Editing a nanobody against a deazaflavin-dependent oxidoreductase

The binder covered a patch of strand, helix and loop on a nitroreductase family deazaflavin-dependent oxidoreductase from Actinomycetes. The structures and effects reported here came from a structural model and, however plausible, remain unverified predictions.

Target sequence: MRVEHQGCYAIVASLGGAPTHPAWYYNVQAHPHVELQDGPISRDMIAREVEGAEKAMWWQRAVAAWPDYDEYQKNTDRIIPVFVLEPVAT

Starting nanobody sequence: QVQLVESGGGLVQAGGSLRLSCAVSGRTFSIFDMGWFRQAPGKEREFVAGILWFGGSTYVADSAKGRFTISRDNAKNSVYLQMDSLKPEDTALYYCAALAAFPILSLRREGYYDYWGQGTQVTVSS

Predicted starting complex, target first:
């Protein structure tokens, strides 16, 4: 399962609605150059945390792929973060 | 809330085989990507193998490729590492780890995993 739009990907720090962010959230925040691994596909990407209207747009795409994300957000007081993975510029 | 318990370690001669097990308990254990890591004395912990929750794709470190196979049994809430053609350099403490599913990030990064077992010792003698 992936949340993809025009070569960019969203990753959602839901941890199933747990009250704390997953460990990878903090790691990606500190080290935004990541390796995307989507089955056999491996690509270098840069993570950028999104907020506001941009986050809302990516959240809608994420829920279309995995509707349970809305339930996860309802089950916690924390605001579930979203990163967008963008291709490394060449 | 999520607990991981490894078993199946032991002493084995070079060329032998072992099968490690990782029992997973907790409310959402079936939605984790899983990894095996190992740490030899005086060395940093390193990735051995990983398995995705969705689709079941597997990834094996180059040092173990062709010798180790990771699998999962969701009915038993368990993940396995079959280790064949063991070498003395495979001697290490082997850890099972769990990562929240769907982030499409590399399973090789130990810092991405939320839950870790206590480890099971594997010793390969010459």
């Amino acid at each position: 399962m992936r949340v993809e739009h025009q070569g960019c990907y969203a990753i959602v720090a839901s941890l199933g609605g747990a009250p704390t962010h997953p460990a990878w959230y903090y790691n990606v925040q500190a080290h935004p150059h990541v390796e995307l691994q989507d089955g056999p596909i491996s690509r270098d990407m840069i993570a950028r945390e999104v907020e506001g209207a941009e986050k809302a747009m990516w959240w809608q795409r994420a829920v279309a792929a995995w509707p349970d994300y809305d339930e996860y957000q309802k089950n916690t007081d924390r605001i579930i973060p979203v990163f967008v993975l963008e291709p490394v510029a060449t | 809330q999520v607990q991981l318990v490894e078993s199946g370690g032991g002493l084995v001669q070079a060329g032998g085989s072992l099968r490690l097990s990782c029992a997973v308990s907790g409310r959402t254990f079936s939605i984790f990507d899983m990894g095996w890591f190992r740490q030899a004395p005086g060395k940093e912990r390193e990735f051995v193998a990983g398995i995705l929750w969705f689709g079941g794709s597997t990834y094996v470190a180059d040092s173990a490729k062709g010798r180790f196979t990771i699998s999962r049994d969701n009915a038993k809430n368990s993940v396995y590492l079959q280790m064949d053609s063991l070498k003395p350099e495979d001697t290490a403490l082997y850890y099972c780890a769990a990562l929240a599913a769907f982030p499409i990030l590399s399973l090789r990064r130990e810092g991405y995993y939320d839950y870790w077992g206590q480890g099971t010792q594997v010793t390969v003698s010459s």

Residues were numbered sequentially along each chain, not by an antibody scheme. The target offered an exposed strand edge at E35 to Q37, nonpolar side chains including Y9, I11, V34 and L36, and a helix carrying A23, W24 and N27. The binder's CDR3 spanned these features, while its CDR2 reached target Q37 and G39. Each mutant was built on and compared with the template, the best design up to that point.

Mutant 1. The edits were I to K at position 104 and G to V at position 111, both in CDR3. I104 had rested against target Y9, I11 and L36 and paired backbones with Q37; G111 had only grazed the helix. Computed binding went down. K104 kept the backbone pairing but turned toward target M1 and R2, and V111 made a backbone hydrogen bond to target N27. Withdrawing a hydrophobic side chain from a nonpolar patch was a plausible cost, though the edits were not separated.

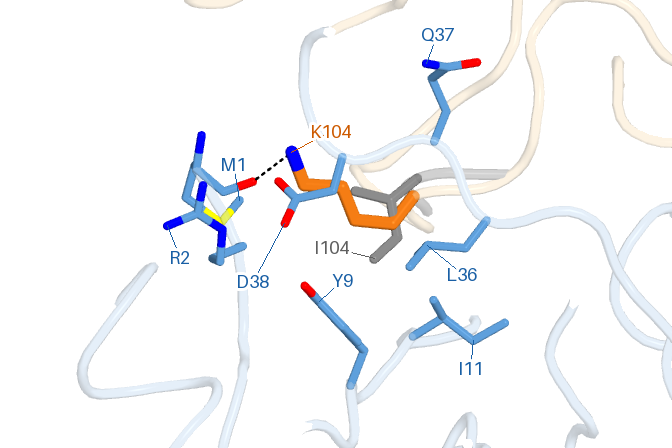
I to K at position 104 near target Y9, I11 and L36, with the old side chain gray, the new one orange and target residues blue. The close-ups each come from a single predicted structure, whose polar contacts are dashed; the description keeps to bonds found in a majority of the models.

Mutant 2. This combined I to G at position 31 in CDR1 with R to K at position 109 and Y to D at position 112 in CDR3. I31 had brushed target Y72, R109 had no lasting contact, and Y112 had lain against target W24 and N27. The predicted effect was strongly negative, and the binder could not be placed reliably. Putting a small, charged aspartate beside a tryptophan was one possible cause.

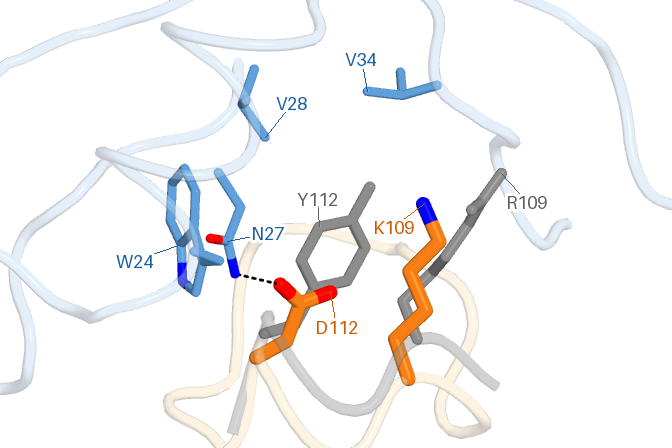
Y to D at position 112 and R to K at position 109, with target W24, N27, V28 and V34.

Mutant 3. The edits were L to N at position 52 in CDR2 and R to K at position 109. Neither old residue had touched the target consistently. The mutant was expected to be a stronger binder and became the template. Neither new residue made a steady contact, and binder I104 lost touch with target I11, so the contacts did not explain the gain. The result did suggest that K109 had not been the main trouble in mutant 2.

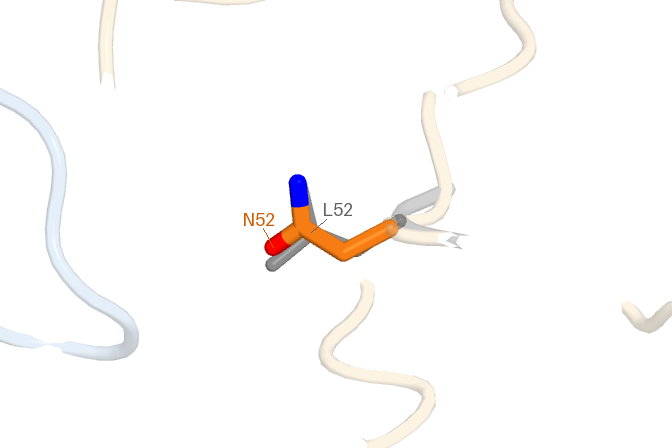
L to N at position 52, with no target residue close enough to be drawn.

Mutant 4. CDR3 received L to M at position 105 and G to R at position 111. L105 had nestled among target I11, W24 and V34, and the backbone of G111 had hydrogen-bonded to target N27. Computed binding fell sharply. M105 no longer reached V34, while R111 bonded to N27 and the target H33 backbone. Binder Y112 left W24 and N27 for the target E35 backbone. The new polar contacts apparently could not replace the lost packing.

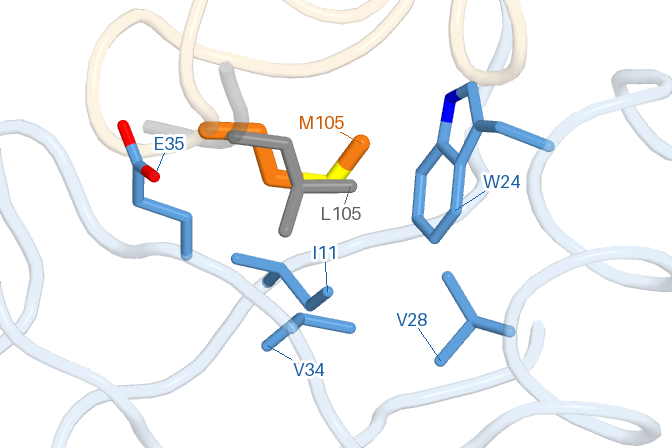
L to M at position 105, with target I11, W24, V28, V34 and E35.

Mutant 5. The edits were G to L at position 111 and Y to H at position 112. G111 had its backbone bond to target N27, and Y112 had covered target W24, N27 and V28. A much weaker binder was predicted. L111 kept the bond, but H112 lay against target E35 instead of the helix, and binder A100 and D114 lost target L15. As in mutant 4, a bulky residue at 111 may have helped displace its neighbour.

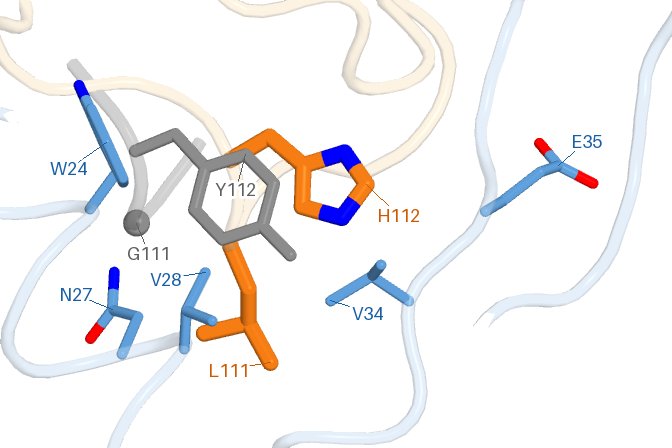
Y to H at position 112 and G to L at position 111, with target W24, N27, V28, V34 and E35.

Mutant 6. This carried N to R at position 52 and A to G at position 101 in CDR3. Neither old residue had a steady partner on the target. The predicted effect was positive, and both edits entered the template. R52 hydrogen-bonded to the target Q37 backbone, while G101 skimmed target V12, S14 and Y69. The backbones of binder A100 and L107 gained bonds to target W24 and Q37, respectively. Arginine's length probably let it reach a strand that leucine and asparagine had not, although G101 may also have helped the loop settle.

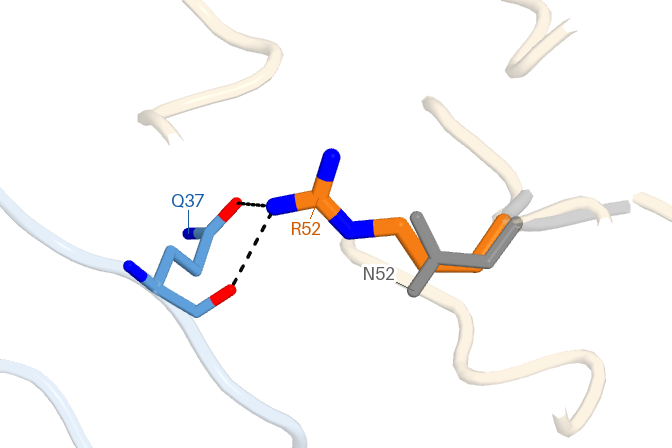
N to R at position 52, with target Q37.

Mutant 7. The edits were Y to F at position 59 in CDR2 and Y to G at position 113 in CDR3. Y59 had leaned on target Q37 and G39 and hydrogen-bonded to the G39 backbone; Y113 had just reached target A23. Computed binding dropped steeply, and no trustworthy pose emerged. Phenylalanine lacks the hydroxyl that presumably made that bond, and glycine may have loosened CDR3.

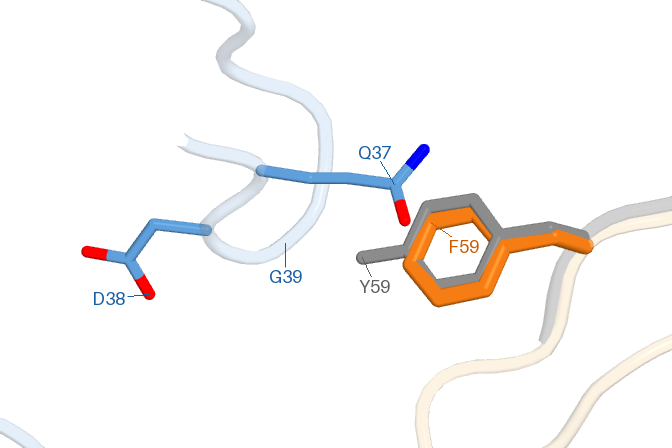
Y to F at position 59, laid onto the template's pose, with target Q37, D38 and G39.

Mutant 8. CDR3 took G to M at position 101, S to T at position 106 and L to M at position 107. G101 had made only glancing contacts, S106 had lain against target E35 and paired backbones with it, and the L107 backbone had bonded to target Q37. Computed binding went up, and this became the template. T106 and M107 preserved those contacts, M101 grazed target W66, and binder R108 gained a salt bridge with E35, though binder A100 lost its bond to target W24. Threonine favors extended backbones and may have steadied the pairing, but no edit could be credited alone.

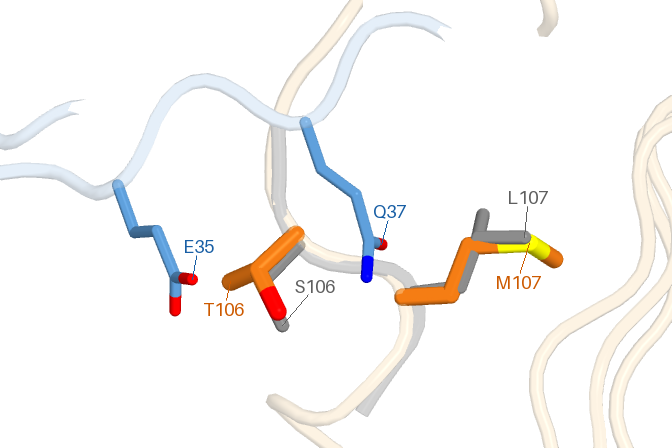
S to T at position 106 and L to M at position 107, with target E35 and Q37.

Mutant 9. The edits were S to R at position 57 in CDR2 and Y to V at position 112. S57 had brushed target G39, and Y112 had covered target W24, N27 and V28. The mutant was expected to be a far weaker binder. R57 settled against target G39 and P40, but V112 hardly reached the helix, and the salt bridge from binder R108 disappeared. Valine was probably too short to stand in for the ring.

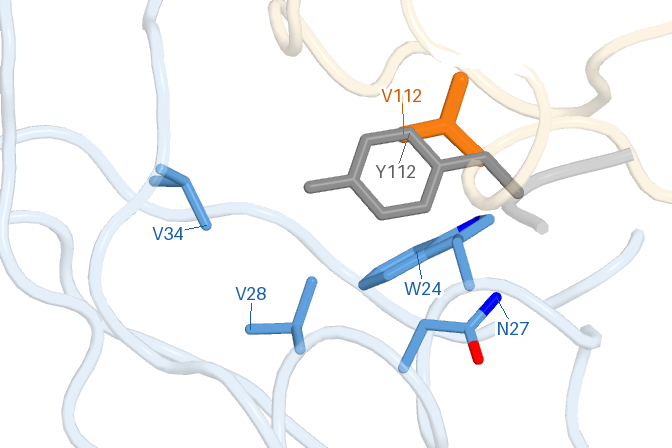
Y to V at position 112, with target W24, N27, V28 and V34.

Mutant 10. This paired F to L at position 102 in CDR3 with Y to I at position 112. F102 had sat against target M1 and W66, and Y112 against the helix. The predicted effect was large and negative. L102 shifted to target W24, and I112 held W24 and N27 but missed V28. Binder M107 and R108 lost their bonds to the target strand. Hydrophobicity alone seemed insufficient where the two aromatic rings had been.

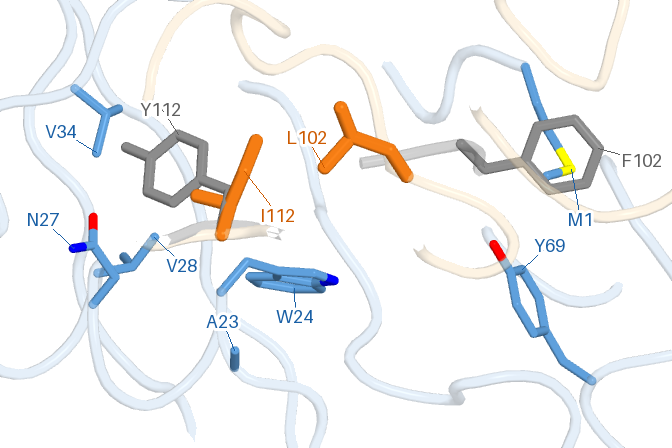
Y to I at position 112 and F to L at position 102, with target M1, W24, N27, V28 and Y69.

Mutant 11. The edits were R to N at position 52, S to T at position 57 and T to S at position 106. R52 had bonded to the target Q37 backbone, S57 had skimmed target G39, and T106 had paired with target E35. Computed binding went down markedly. N52 made no steady contact, T57 behaved like serine, and S106 added a hydrogen bond to E35. Binder M107 and R108 lost their strand bonds, and binder F54 left target M1. Undoing two earlier edits together probably loosened the hold on the strand.

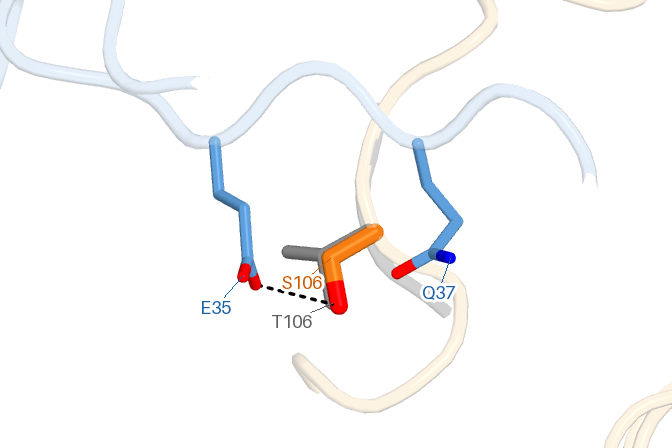
T to S at position 106, with target E35 and Q37.

Mutant 12. CDR3 received F to W at position 102 and P to F at position 103. F102 had touched target M1 and W66, and P103 had fitted against target I11 and W24. A weaker binder was expected. W102 kept both partners, but F103 held only W24. Binder I104 gained target I11 and L85, while binder L105 lost W24 and F54 lost M1. The larger rings, or the loss of proline's rigidity, may have shifted the loop.

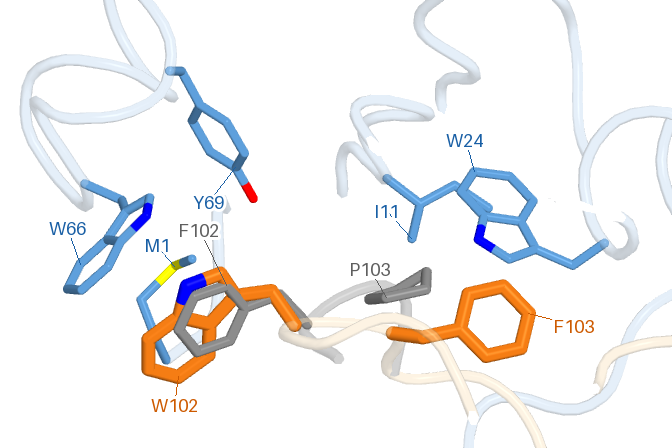
F to W at position 102 and P to F at position 103, with target M1, I11, W24, W66 and Y69.

Mutant 13. The edits, all in CDR3, were P to T at position 103, M to A at position 107 and D to V at position 114. P103 had met target I11 and W24, and the M107 backbone had bonded to target Q37. D114 had touched target L15, P22 and A23, hydrogen-bonding to the A23 backbone. The predicted effect was heavily negative, with no dependable placement of the binder. Aspartate suits the free backbone amides at a helix's start, and valine's side chain cannot accept such a bond, though the other edits may have contributed.

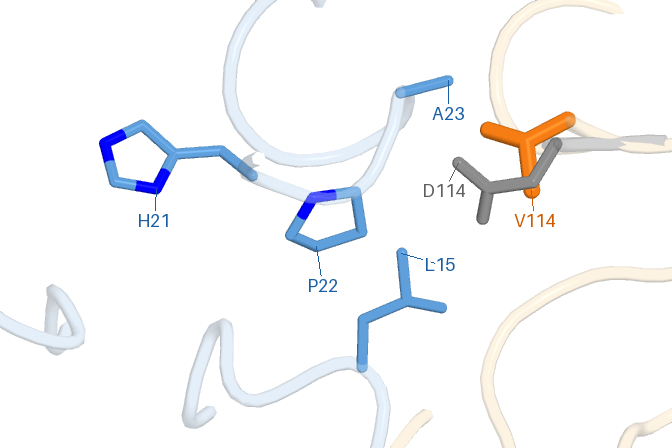
D to V at position 114, laid onto the template's pose, with target L15, H21, P22 and A23.

Mutant 14. This combined Y to G at position 59 with Y to V at position 113. Y59 had engaged target Q37 and G39, while Y113 had lightly touched target A23. Computed binding went far down. G59 had no lasting contact, and V113 still grazed A23. Binder R52 and M107 lost their bonds to Q37, and binder F102 left target W66. Y59 plausibly braced this side of the interface, although both mutants that removed it also changed Y113.

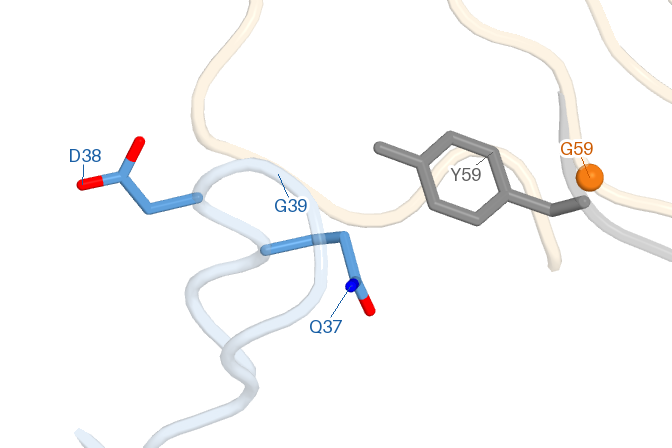
Y to G at position 59, with target Q37, D38 and G39.

Mutant 15. The edits were P to E at position 103, I to P at position 104 and L to Y at position 105. The old residues had together covered target Y9, I11, W24, V34 and L36, with I104 pairing backbones with Q37. The mutant was expected to bind much more weakly, and its position on the target was uncertain. Each edit was a plausible cause: glutamate brought charge to a nonpolar surface, proline lacks the amide hydrogen used in strand pairing, and tyrosine added bulk.

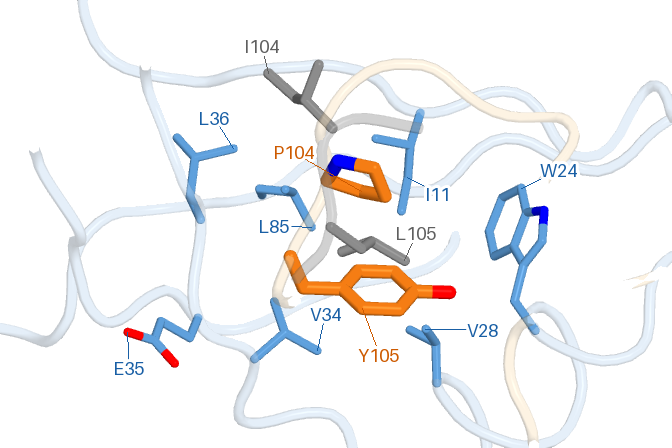
I to P at position 104 and L to Y at position 105, with target I11, W24, V34 and L36.

Mutant 16. This carried F to L at position 54 in CDR2, F to Y at position 102 and Y to H at position 112. Both phenylalanines had touched target M1, F102 had also met target W66, and Y112 had covered target W24, N27 and V28. Computed binding declined substantially. L54 and Y102 kept the same partners, and H112 held W24 and N27, adding a hydrogen bond to N27 but missing V28. These modest differences did not readily explain so large a drop.

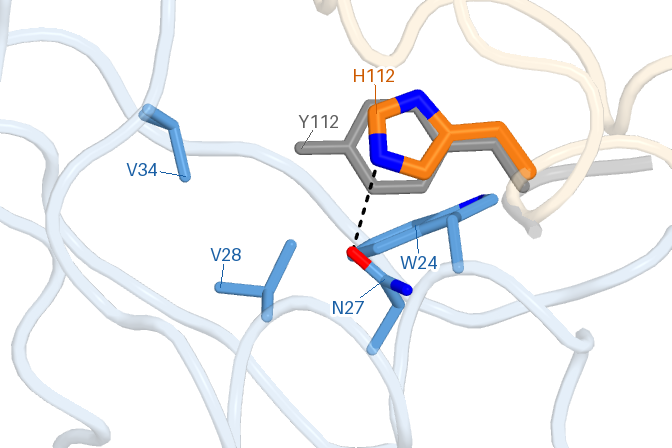
Y to H at position 112, with target W24, N27, V28 and V34.

Mutant 17. The edits were T to S at position 106 and R to P at position 108. T106 had paired backbones with target E35, and R108 had formed a salt bridge with it. The predicted effect was strongly negative. S106 kept the pairing, but P108 had no steady partner. Binder R52 and Y59 lost their hydrogen bonds to target Q37 and G39, despite new packing by binder W53, A100 and M101. Losing the charge pair and constraining the backbone may both have disturbed the fit.

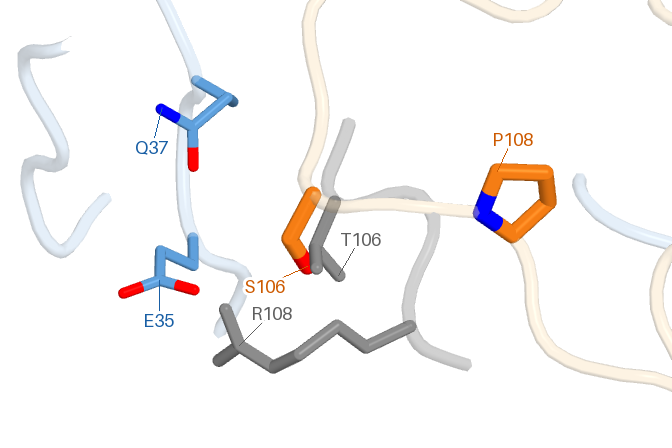
T to S at position 106 and R to P at position 108, with target E35 and Q37.

Mutant 8 was the best design overall, with a confidently modelled interface and far stronger predicted binding than the start. It differed from the start by L to R at position 52, A to M at position 101, S to T at position 106, L to M at position 107 and R to K at position 109.

Final sequence: QVQLVESGGGLVQAGGSLRLSCAVSGRTFSIFDMGWFRQAPGKEREFVAGIRWFGGSTYVADSAKGRFTISRDNAKNSVYLQMDSLKPEDTALYYCAALAMFPILTMRKEGYYDYWGQGTQVTVSS

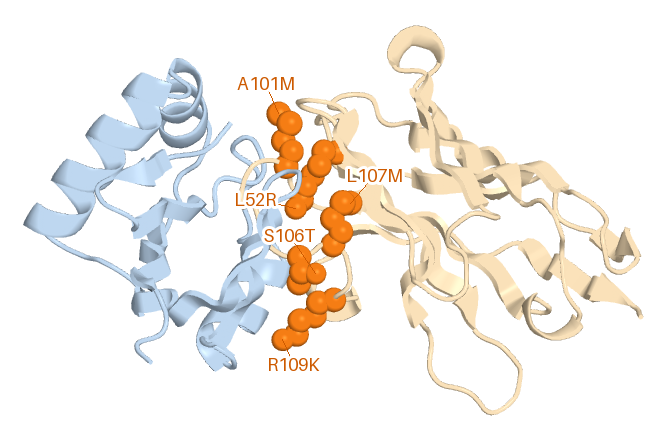
The whole final complex, with the target pale blue, the binder pale orange and side chains that differ from the start as orange spheres.

Although edits were always tested in groups, the predictions favored a CDR3 that paired with the target's E35 to Q37 strand through the backbones of I104, T106 and M107, with R108 supplying a positive charge for E35. They favored compact nonpolar residues at binder positions 103 to 105 against target Y9, I11, W24, V34 and L36, and phenylalanine at 102 against target M1 and W66. On the helix they favored binder Y112 across target W24, N27 and V28, with glycine at 111 and D114 bonding to target A23. From CDR2, the long R52 and the hydroxyl-bearing Y59 reached the target backbone at Q37 and G39. The predictions disfavored mutants with charge or extra bulk in the nonpolar stretch, proline along the paired strand, or smaller residues at 59 and 112, and added hydrogen bonds did not rescue those that lost packing.